The target is a type II toxin-antitoxin system HicA family toxin from Synergistota.

Target sequence: MKYTYPDRAEGDTINKKEIVKILKKAGWIETDLGNGSHIVFIHPVTKGRTVVPSNKGKDIPKGTLAAIRRQTGIDEIR

Starting nanobody, numbered sequentially along the chain: QVQLQESGGGLVQAGGSLRLSCTTSGLTSSIVGFSWFRQAPGEEREFVGAIEWSGVFTDYADSVKGRFTISRDNAKNTFYLQMNSLKTEDTAVYYCAADRFFGSTNVEEYKYWGQGTQVTVSS

Folding the sequences together gives this model.
Amino acid sequence: MKYTYPDRAEGDTINKKEIVKILKKAGWIETDLGNGSHIVFIHPVTKGRTVVPSNKGKDIPKGTLAAIRRQTGIDEIR
Amino acid sequence: QVQLQESGGGLVQAGGSLRLSCTTSGLTSSIVGFSWFRQAPGEEREFVGAIEWSGVFTDYADSVKGRFTISRDNAKNTFYLQMNSLKTEDTAVYYCAADRFFGSTNVEEYKYWGQGTQVTVSS
Repeated sequence: MKYTYPDRAEGDTINKKEIVKILKKAGWIETDLGNGSHIVFIHPVTKGRTVVPSNKGKDIPKGTLAAIRRQTGIDEIR
Repeated sequence: QVQLQESGGGLVQAGGSLRLSCTTSGLTSSIVGFSWFRQAPGEEREFVGAIEWSGVFTDYADSVKGRFTISRDNAKNTFYLQMNSLKTEDTAVYYCAADRFFGSTNVEEYKYWGQGTQVTVSS
């Protein structure tokens, strides 16, 4: 297996590495449109787009996670 | 040093159109998203829509999809909210906001805000 989701303590939110893994598994492609502050993903079939912020070692805010869920339809991004 | 200022608000008849502007200064490369919020009297501030730094990707609240369009003019450091088919329930103070993310509906996650501009839609 190339990767597994890490176990999370109760109340912990998903981190950037976990989001990137989920997006890639669901067919989302990382683009070079972002910079050091964010990563831009596109889905090549649906043409959907989302932006994952680069939070160096910090949790992504819950409202931002909800935005990514809305943009991708992936409920697992929590 | 990051500053945002809305303009373009006013009185408009239902069914009409209005374009708001958010002029920005002092932006850093860490600012990657701009959002529009609105607040009607006695209500909490609610998300309207957002545009990311490149100007290509937008996101909208369901209540405004198909009627409102957000765009960006990088040369002028300005973001716009084009409001078409306006309804009386669109009456509110409109705020632009910015931070290191794109599309959050959570008001408290935004560090930078404009002062607001009033939009009044009459029947």

All structures and outcomes below come from computation, and none has been measured in an experiment.

## Candidate 1

What happens when the nanobody's CDR3 takes the mutation Glu109Leu?

Prediction: The mutation is predicted to be strongly damaging. In the starting design, our baseline, Glu109 rests against target Pro61 and Gly63 and hydrogen-bonds to Thr64 and the backbone of Lys62, Gly63 and Thr64. Its carboxylate probably caps the exposed NH groups at the start of this helix. Leucine cannot, and no reliable binding mode emerges.

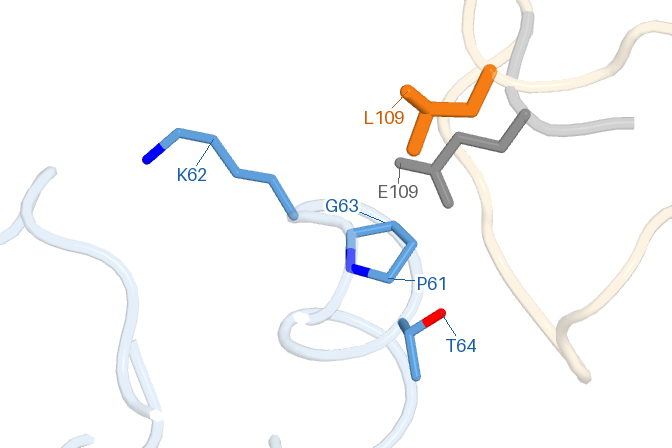
Glu109Leu near target Pro61, Lys62, Gly63 and Thr64, with the old side chain gray, the new one orange and target residues blue. Here and below, any dashes link polar atoms that lie close in one sampled model; the discussion ignores those that don't recur across predictions.

## Candidate 2

How does Phe57Tyr in CDR2 fare?

Prediction: The predicted effect is negative. Phe57 lies against target strand residues Val40 and Arg49, whereas the tyrosine variant cannot be placed with confidence. The added hydroxyl may be too long or too polar for this spot.

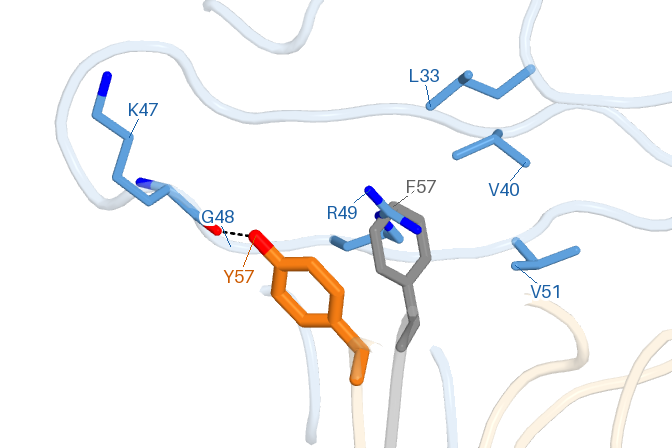
Phe57Tyr with target Leu33, Val40, Arg49 and Val51.

## Candidate 3

What follows from pairing Val56Gly in CDR2 with Arg100Glu in CDR3?

Prediction: The pair is predicted to be advantageous and becomes the baseline. Val56 only grazed target Arg49, and Gly56 now forms a backbone hydrogen bond to it. Arg100 skimmed target Pro53, while Glu100 makes a salt bridge with target Lys58, so the charge reversal plausibly suits this loop. Binder Glu52 also gains packing against target His38 and Val40, and Phe57 against Val51. Neither mutation can be credited alone.

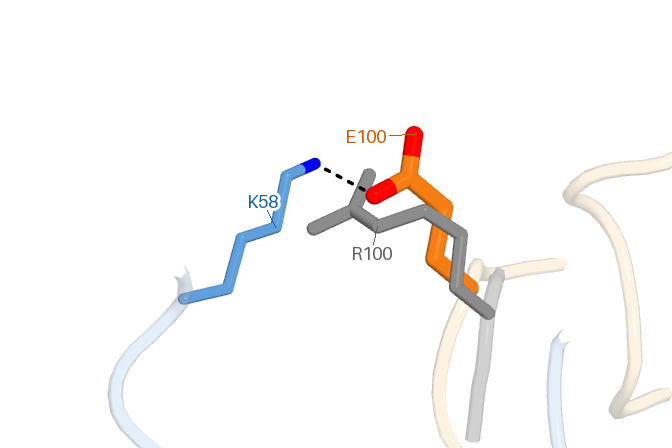
Arg100Glu with target Lys58.

## Candidate 4

What is the effect of Ser29Leu in CDR1 together with Gly103Val in CDR3?

Prediction: This combination is predicted to be severely damaging. Ser29 makes a backbone hydrogen bond to target Ser37, and Gly103 another to Arg70 on the helix. With both enlarged, the model finds no dependable complex. Either side chain might crowd a close approach that needs a small residue.

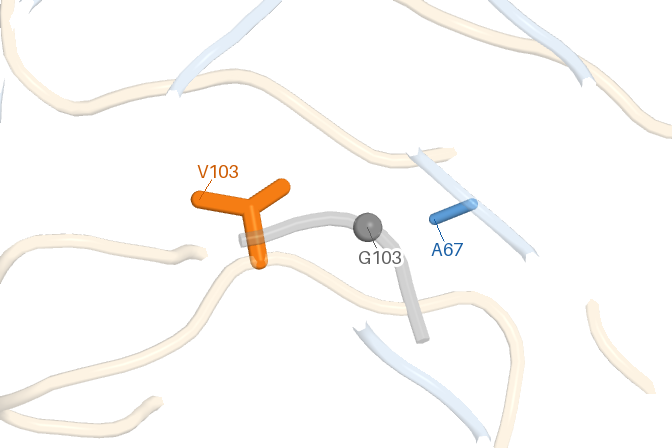
Gly103Val near target Ala67, with the variant overlaid on the earlier design's pose.

## Candidate 5

How does the design respond to Phe57Val in CDR2?

Prediction: The predicted effect is positive, and Val57 is carried forward. Phe57 was touching target Arg49, Thr50, Val51 and Gln71; valine settles against Val40, Arg49 and Val51. A compact hydrophobic group seems to fit this strand surface better than a ring. The gain comes even though binder Glu109 loses its packing against target Gly63 and its hydrogen bonds to Thr64.

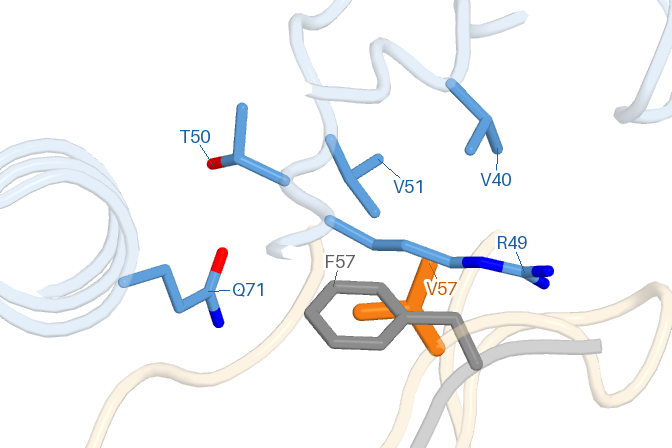
Phe57Val among target Val40, Arg49, Thr50, Val51 and Gln71.

## Candidate 6

What does Glu109Leu do with Val57 in place?

Prediction: It is again predicted to be strongly damaging. In this baseline, Glu109 touches target Pro61 and hydrogen-bonds to the Gly63 backbone, and the leucine variant has no trustworthy docked position. Even this reduced helix cap appears to matter.

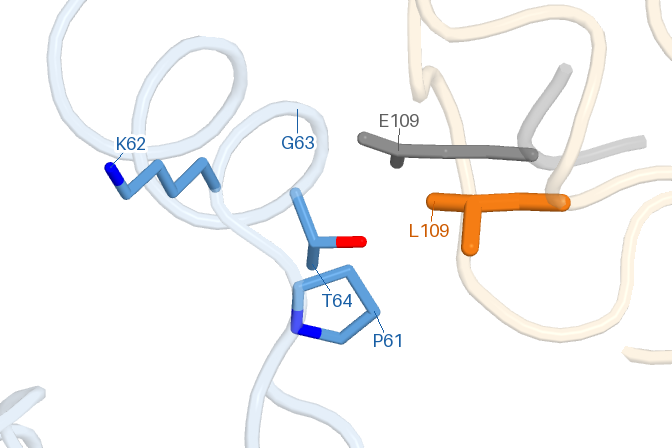
Glu109Leu beside target Pro61, Lys62, Gly63 and Thr64.

## Candidate 7

How do the CDR3 mutations Phe101Arg and Asn106Ser fare together?

Prediction: Their predicted effect is strongly negative. Arg101 meets the same target residues as Phe101, namely Pro53, Pro61 and Thr64, and Ser106 brushes Gly63 just as Asn106 did. Binder Trp53 and Glu109 even gain contacts, so the contacts do not explain the decline. One possibility is the cost of burying a charge against a largely nonpolar patch.

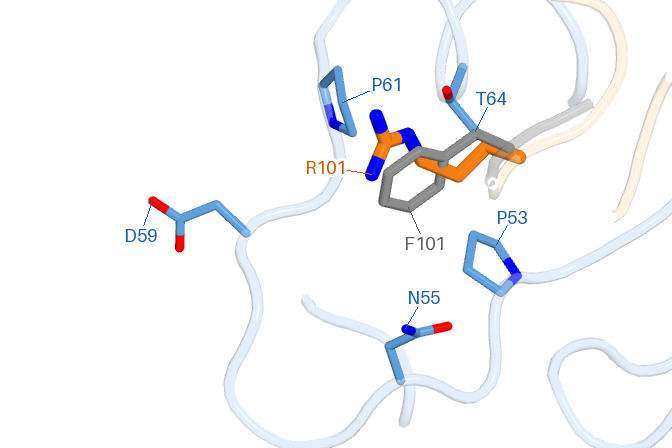
Phe101Arg with target Pro53, Asn55, Asp59, Pro61 and Thr64.

## Candidate 8

What comes of Ser30Leu in CDR1 with Gly56Leu in CDR2?

Prediction: The pair is predicted to be damaging. Position 30 remains at the fringe of target Ser37. Leu56 keeps the backbone hydrogen bond to target Arg49 and adds packing against Leu33, while binder Glu52 stops packing against target His38 and Val40. These shifts do not clearly account for the result, and either leucine could be responsible.

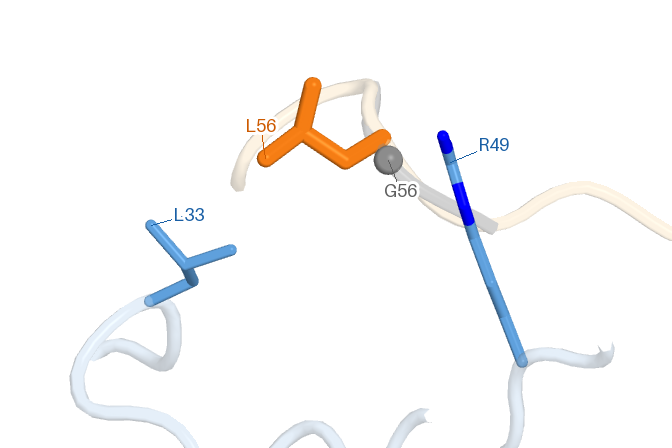
Gly56Leu with target Leu33 and Arg49.

## Candidate 9

What happens with Gly56Val in CDR2 and Glu100Trp in CDR3?

Prediction: The predicted effect is positive, and both mutations join the baseline. Val56 retains the backbone hydrogen bond to target Arg49 and packs against Arg49 and Leu33. Glu100 no longer had a stable partner, whereas Trp100 spreads across target Pro53, Ser54, Asn55, Lys58, Asp59, Ile60 and Pro61. The broad indole plausibly suits this loop, though its share of the gain is not isolated.

Elsewhere, binder Trp53 reaches target His38, binder Ser54 reaches Leu33, and Glu109 bonds to the Lys62 backbone, while binder Val32 and Glu52 lose some packing.

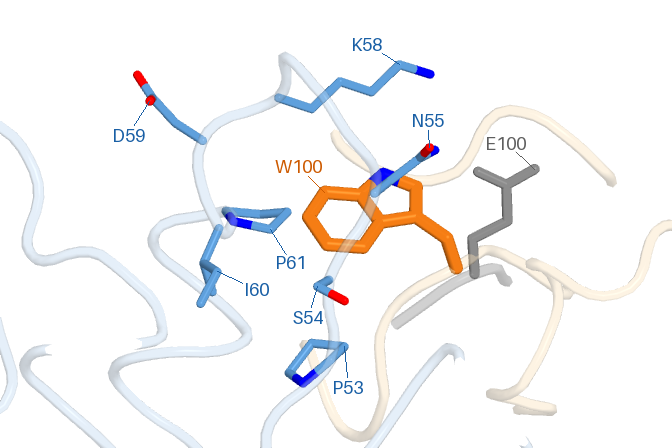
Glu100Trp with target Pro53, Ser54, Asn55, Lys58, Asp59, Ile60 and Pro61.

## Candidate 10

How does CDR3 respond to Phe101Arg combined with Gly103Ala?

Prediction: The combination is predicted to be highly damaging. Arg101 keeps target Pro61 and Thr64 but loses Pro53, while Ala103 preserves the backbone hydrogen bond to Arg70. Binder Trp100 covers less of the target loop and Ser29 loses a bond to target Asn35, although some contacts appear elsewhere. Arg101 is the suspect shared with candidate 7, but it is never tried alone.

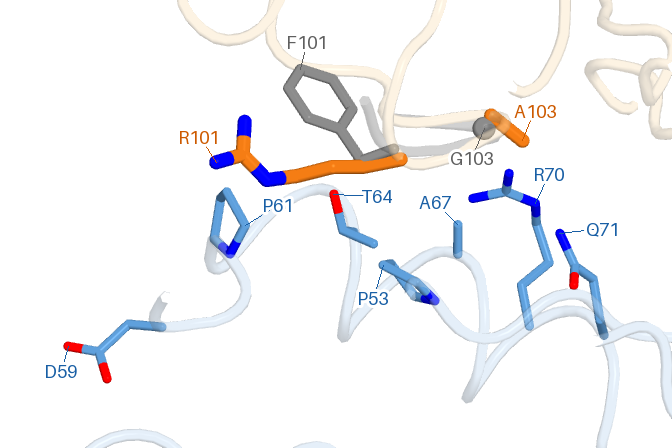
Phe101Arg and Gly103Ala with target Pro53, Pro61, Thr64, Ala67 and Arg70.

## Candidate 11

What results from Ser54Gly in CDR2 plus Phe102Leu in CDR3?

Prediction: A large negative effect is predicted. Binder Ser54 touches target Leu33, and Phe102 sits on target Val51; after the mutations, the complex cannot be modelled reliably. Leucine may fill the ring's space poorly, or glycine may loosen CDR2.

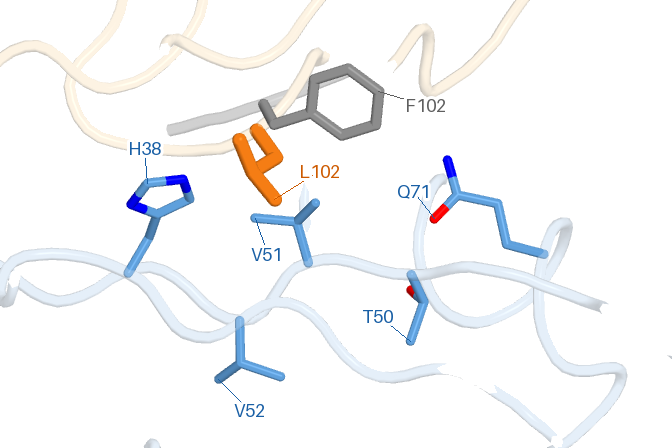
Phe102Leu near target His38, Val51 and Gln71, with the variant superimposed on the earlier design's pose.

## Candidate 12

What does Ser30His do in CDR1?

Prediction: The mutation is predicted to be tolerated, with no real change, and the baseline keeps Ser30. Both residues only skim target Ser37 and Asn55, suggesting a peripheral position with room to spare. Binder Gly103 loses its hydrogen bond to target Arg70 without evident cost.

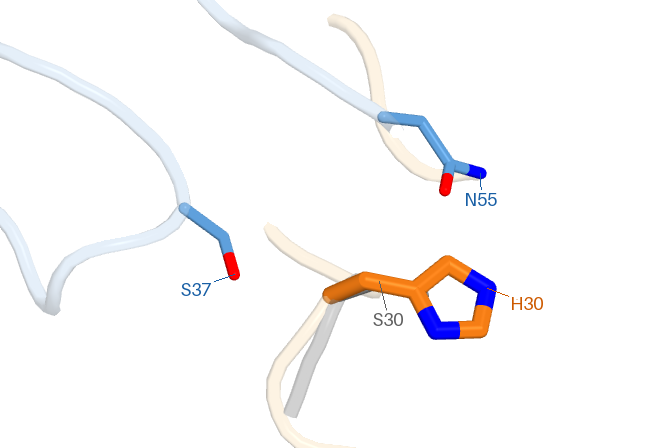
Ser30His beside target Ser37 and Asn55.

## Candidate 13

How does Trp100Tyr in CDR3 compare with the baseline?

Prediction: The predicted effect is negative. Tryptophan covers the target stretch from Pro53 to Pro61, but tyrosine holds no lasting contact. Binder Glu109 also loses its bond to the target Lys62 backbone, and added packing by Glu52 and Val57 does not compensate. This single mutation suggests that the indole's size and shape matter beyond aromatic character alone.

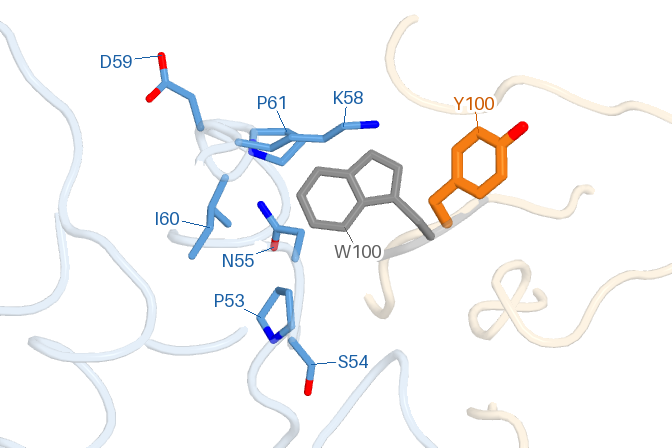
Trp100Tyr with target Pro53, Asn55, Lys58, Ile60 and Pro61.

## Candidate 14

What follows from Val32Leu in CDR1 with Val56Pro in CDR2?

Prediction: Together they are predicted to be severely damaging. Val32 leans on target His38, and Val56 combines packing against Leu33 and Arg49 with a backbone hydrogen bond to Arg49. The variant yields no convincing binding mode. Proline lacks a backbone NH and could distort the loop, while leucine could crowd His38.

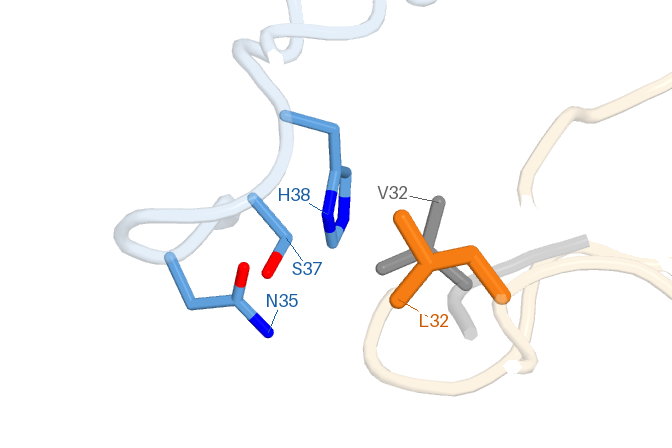
Val32Leu near target Asn35, Ser37 and His38.

## Candidate 15

How do Val57Pro in CDR2 and Ser104Trp in CDR3 fare?

Prediction: Their predicted effect is sharply negative. Val57 lies on target Arg49 and Val51, and Ser104 sits against Gly63 on the helix; the variant's placement is uncertain. Tryptophan may not fit so close to the helix, and proline may disturb the shape of CDR2.

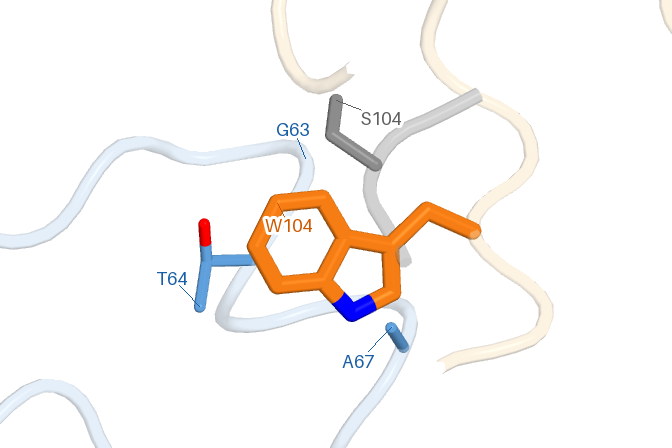
Ser104Trp near target Gly63, Thr64 and Ala67.

## Candidate 16

What happens when CDR3 takes Phe101Leu and Phe102Ser?

Prediction: The pair is predicted to be strongly damaging. Phe101 covers target Pro53, Pro61 and Thr64, and Phe102 covers Val51. Without these rings no reliable complex forms in the model, probably because much of the hydrophobic surface at the center of the interface is gone.

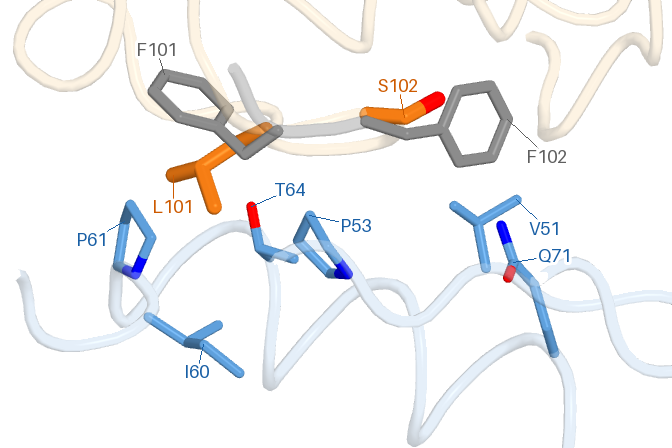
Phe101Leu and Phe102Ser near target Val51, Pro53, Pro61 and Thr64, with the variant placed on the earlier design's pose.

## Candidate 17

What is the effect of Ser29Met in CDR1 with Phe102Asn in CDR3?

Prediction: A strongly negative effect is predicted. Ser29 makes backbone hydrogen bonds to target Asn35 and Ser37, and Phe102 rests on Val51; the variant cannot be docked with confidence. Polar asparagine is probably a poor partner for valine, though methionine may also disrupt the CDR1 contact.

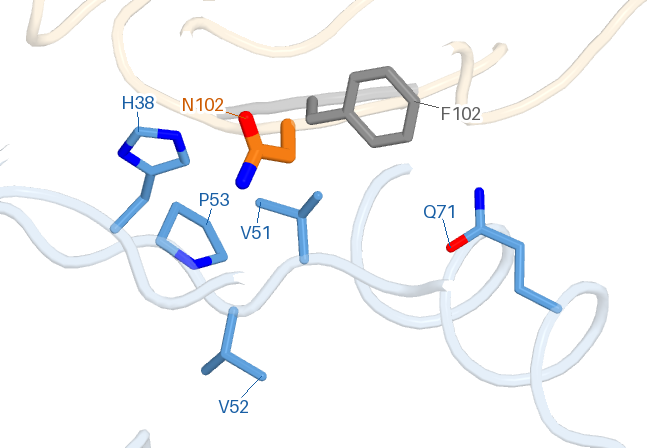
Phe102Asn near target His38, Val51 and Pro53, with the variant overlaid on the earlier design's pose.

## What this target wants

Candidate 9 is the best design overall, predicted to be far better than the start and with a confidently modelled interface. Its net mutations are Phe57Val and Arg100Trp, since position 56 returns to valine.

Final sequence: QVQLQESGGGLVQAGGSLRLSCTTSGLTSSIVGFSWFRQAPGEEREFVGAIEWSGVVTDYADSVKGRFTISRDNAKNTFYLQMNSLKTEDTAVYYCAADWFFGSTNVEEYKYWGQGTQVTVSS

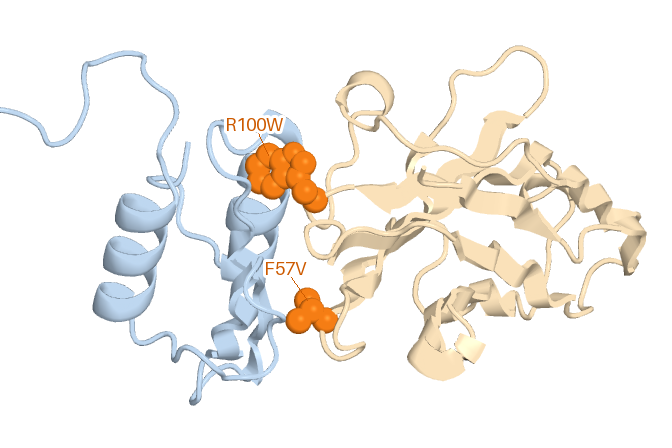
The whole final complex, with the target pale blue, the binder pale orange and side chains that differ from the start as orange spheres.

The predictions favor tryptophan at binder position 100 to cover the target's Pro53 to Pro61 stretch, compact valine at 57 against target Arg49 and Val51, and glutamate at 109 to cap the helix at target Lys62 and Gly63. Single mutations support each choice, arguing against tyrosine at 57 or 100 and leucine at 109.

They also favor keeping binder Phe101 and Phe102 on the nonpolar surface around target Val51, Pro53 and Pro61, with small residues at 29, 103 and 104 where the chains approach closely. That evidence is less direct, since these positions change only in paired mutations. Binder Val56 supplies packing and a backbone bond to target Arg49, and binder Asp59 forms a salt bridge with target Arg70 whose importance is untested. Position 30 accepts histidine without benefit.

On the same paired evidence, the predictions favor avoiding charged, polar or smaller replacements for the two phenylalanines, proline at 56 or 57, and added bulk against the target helix.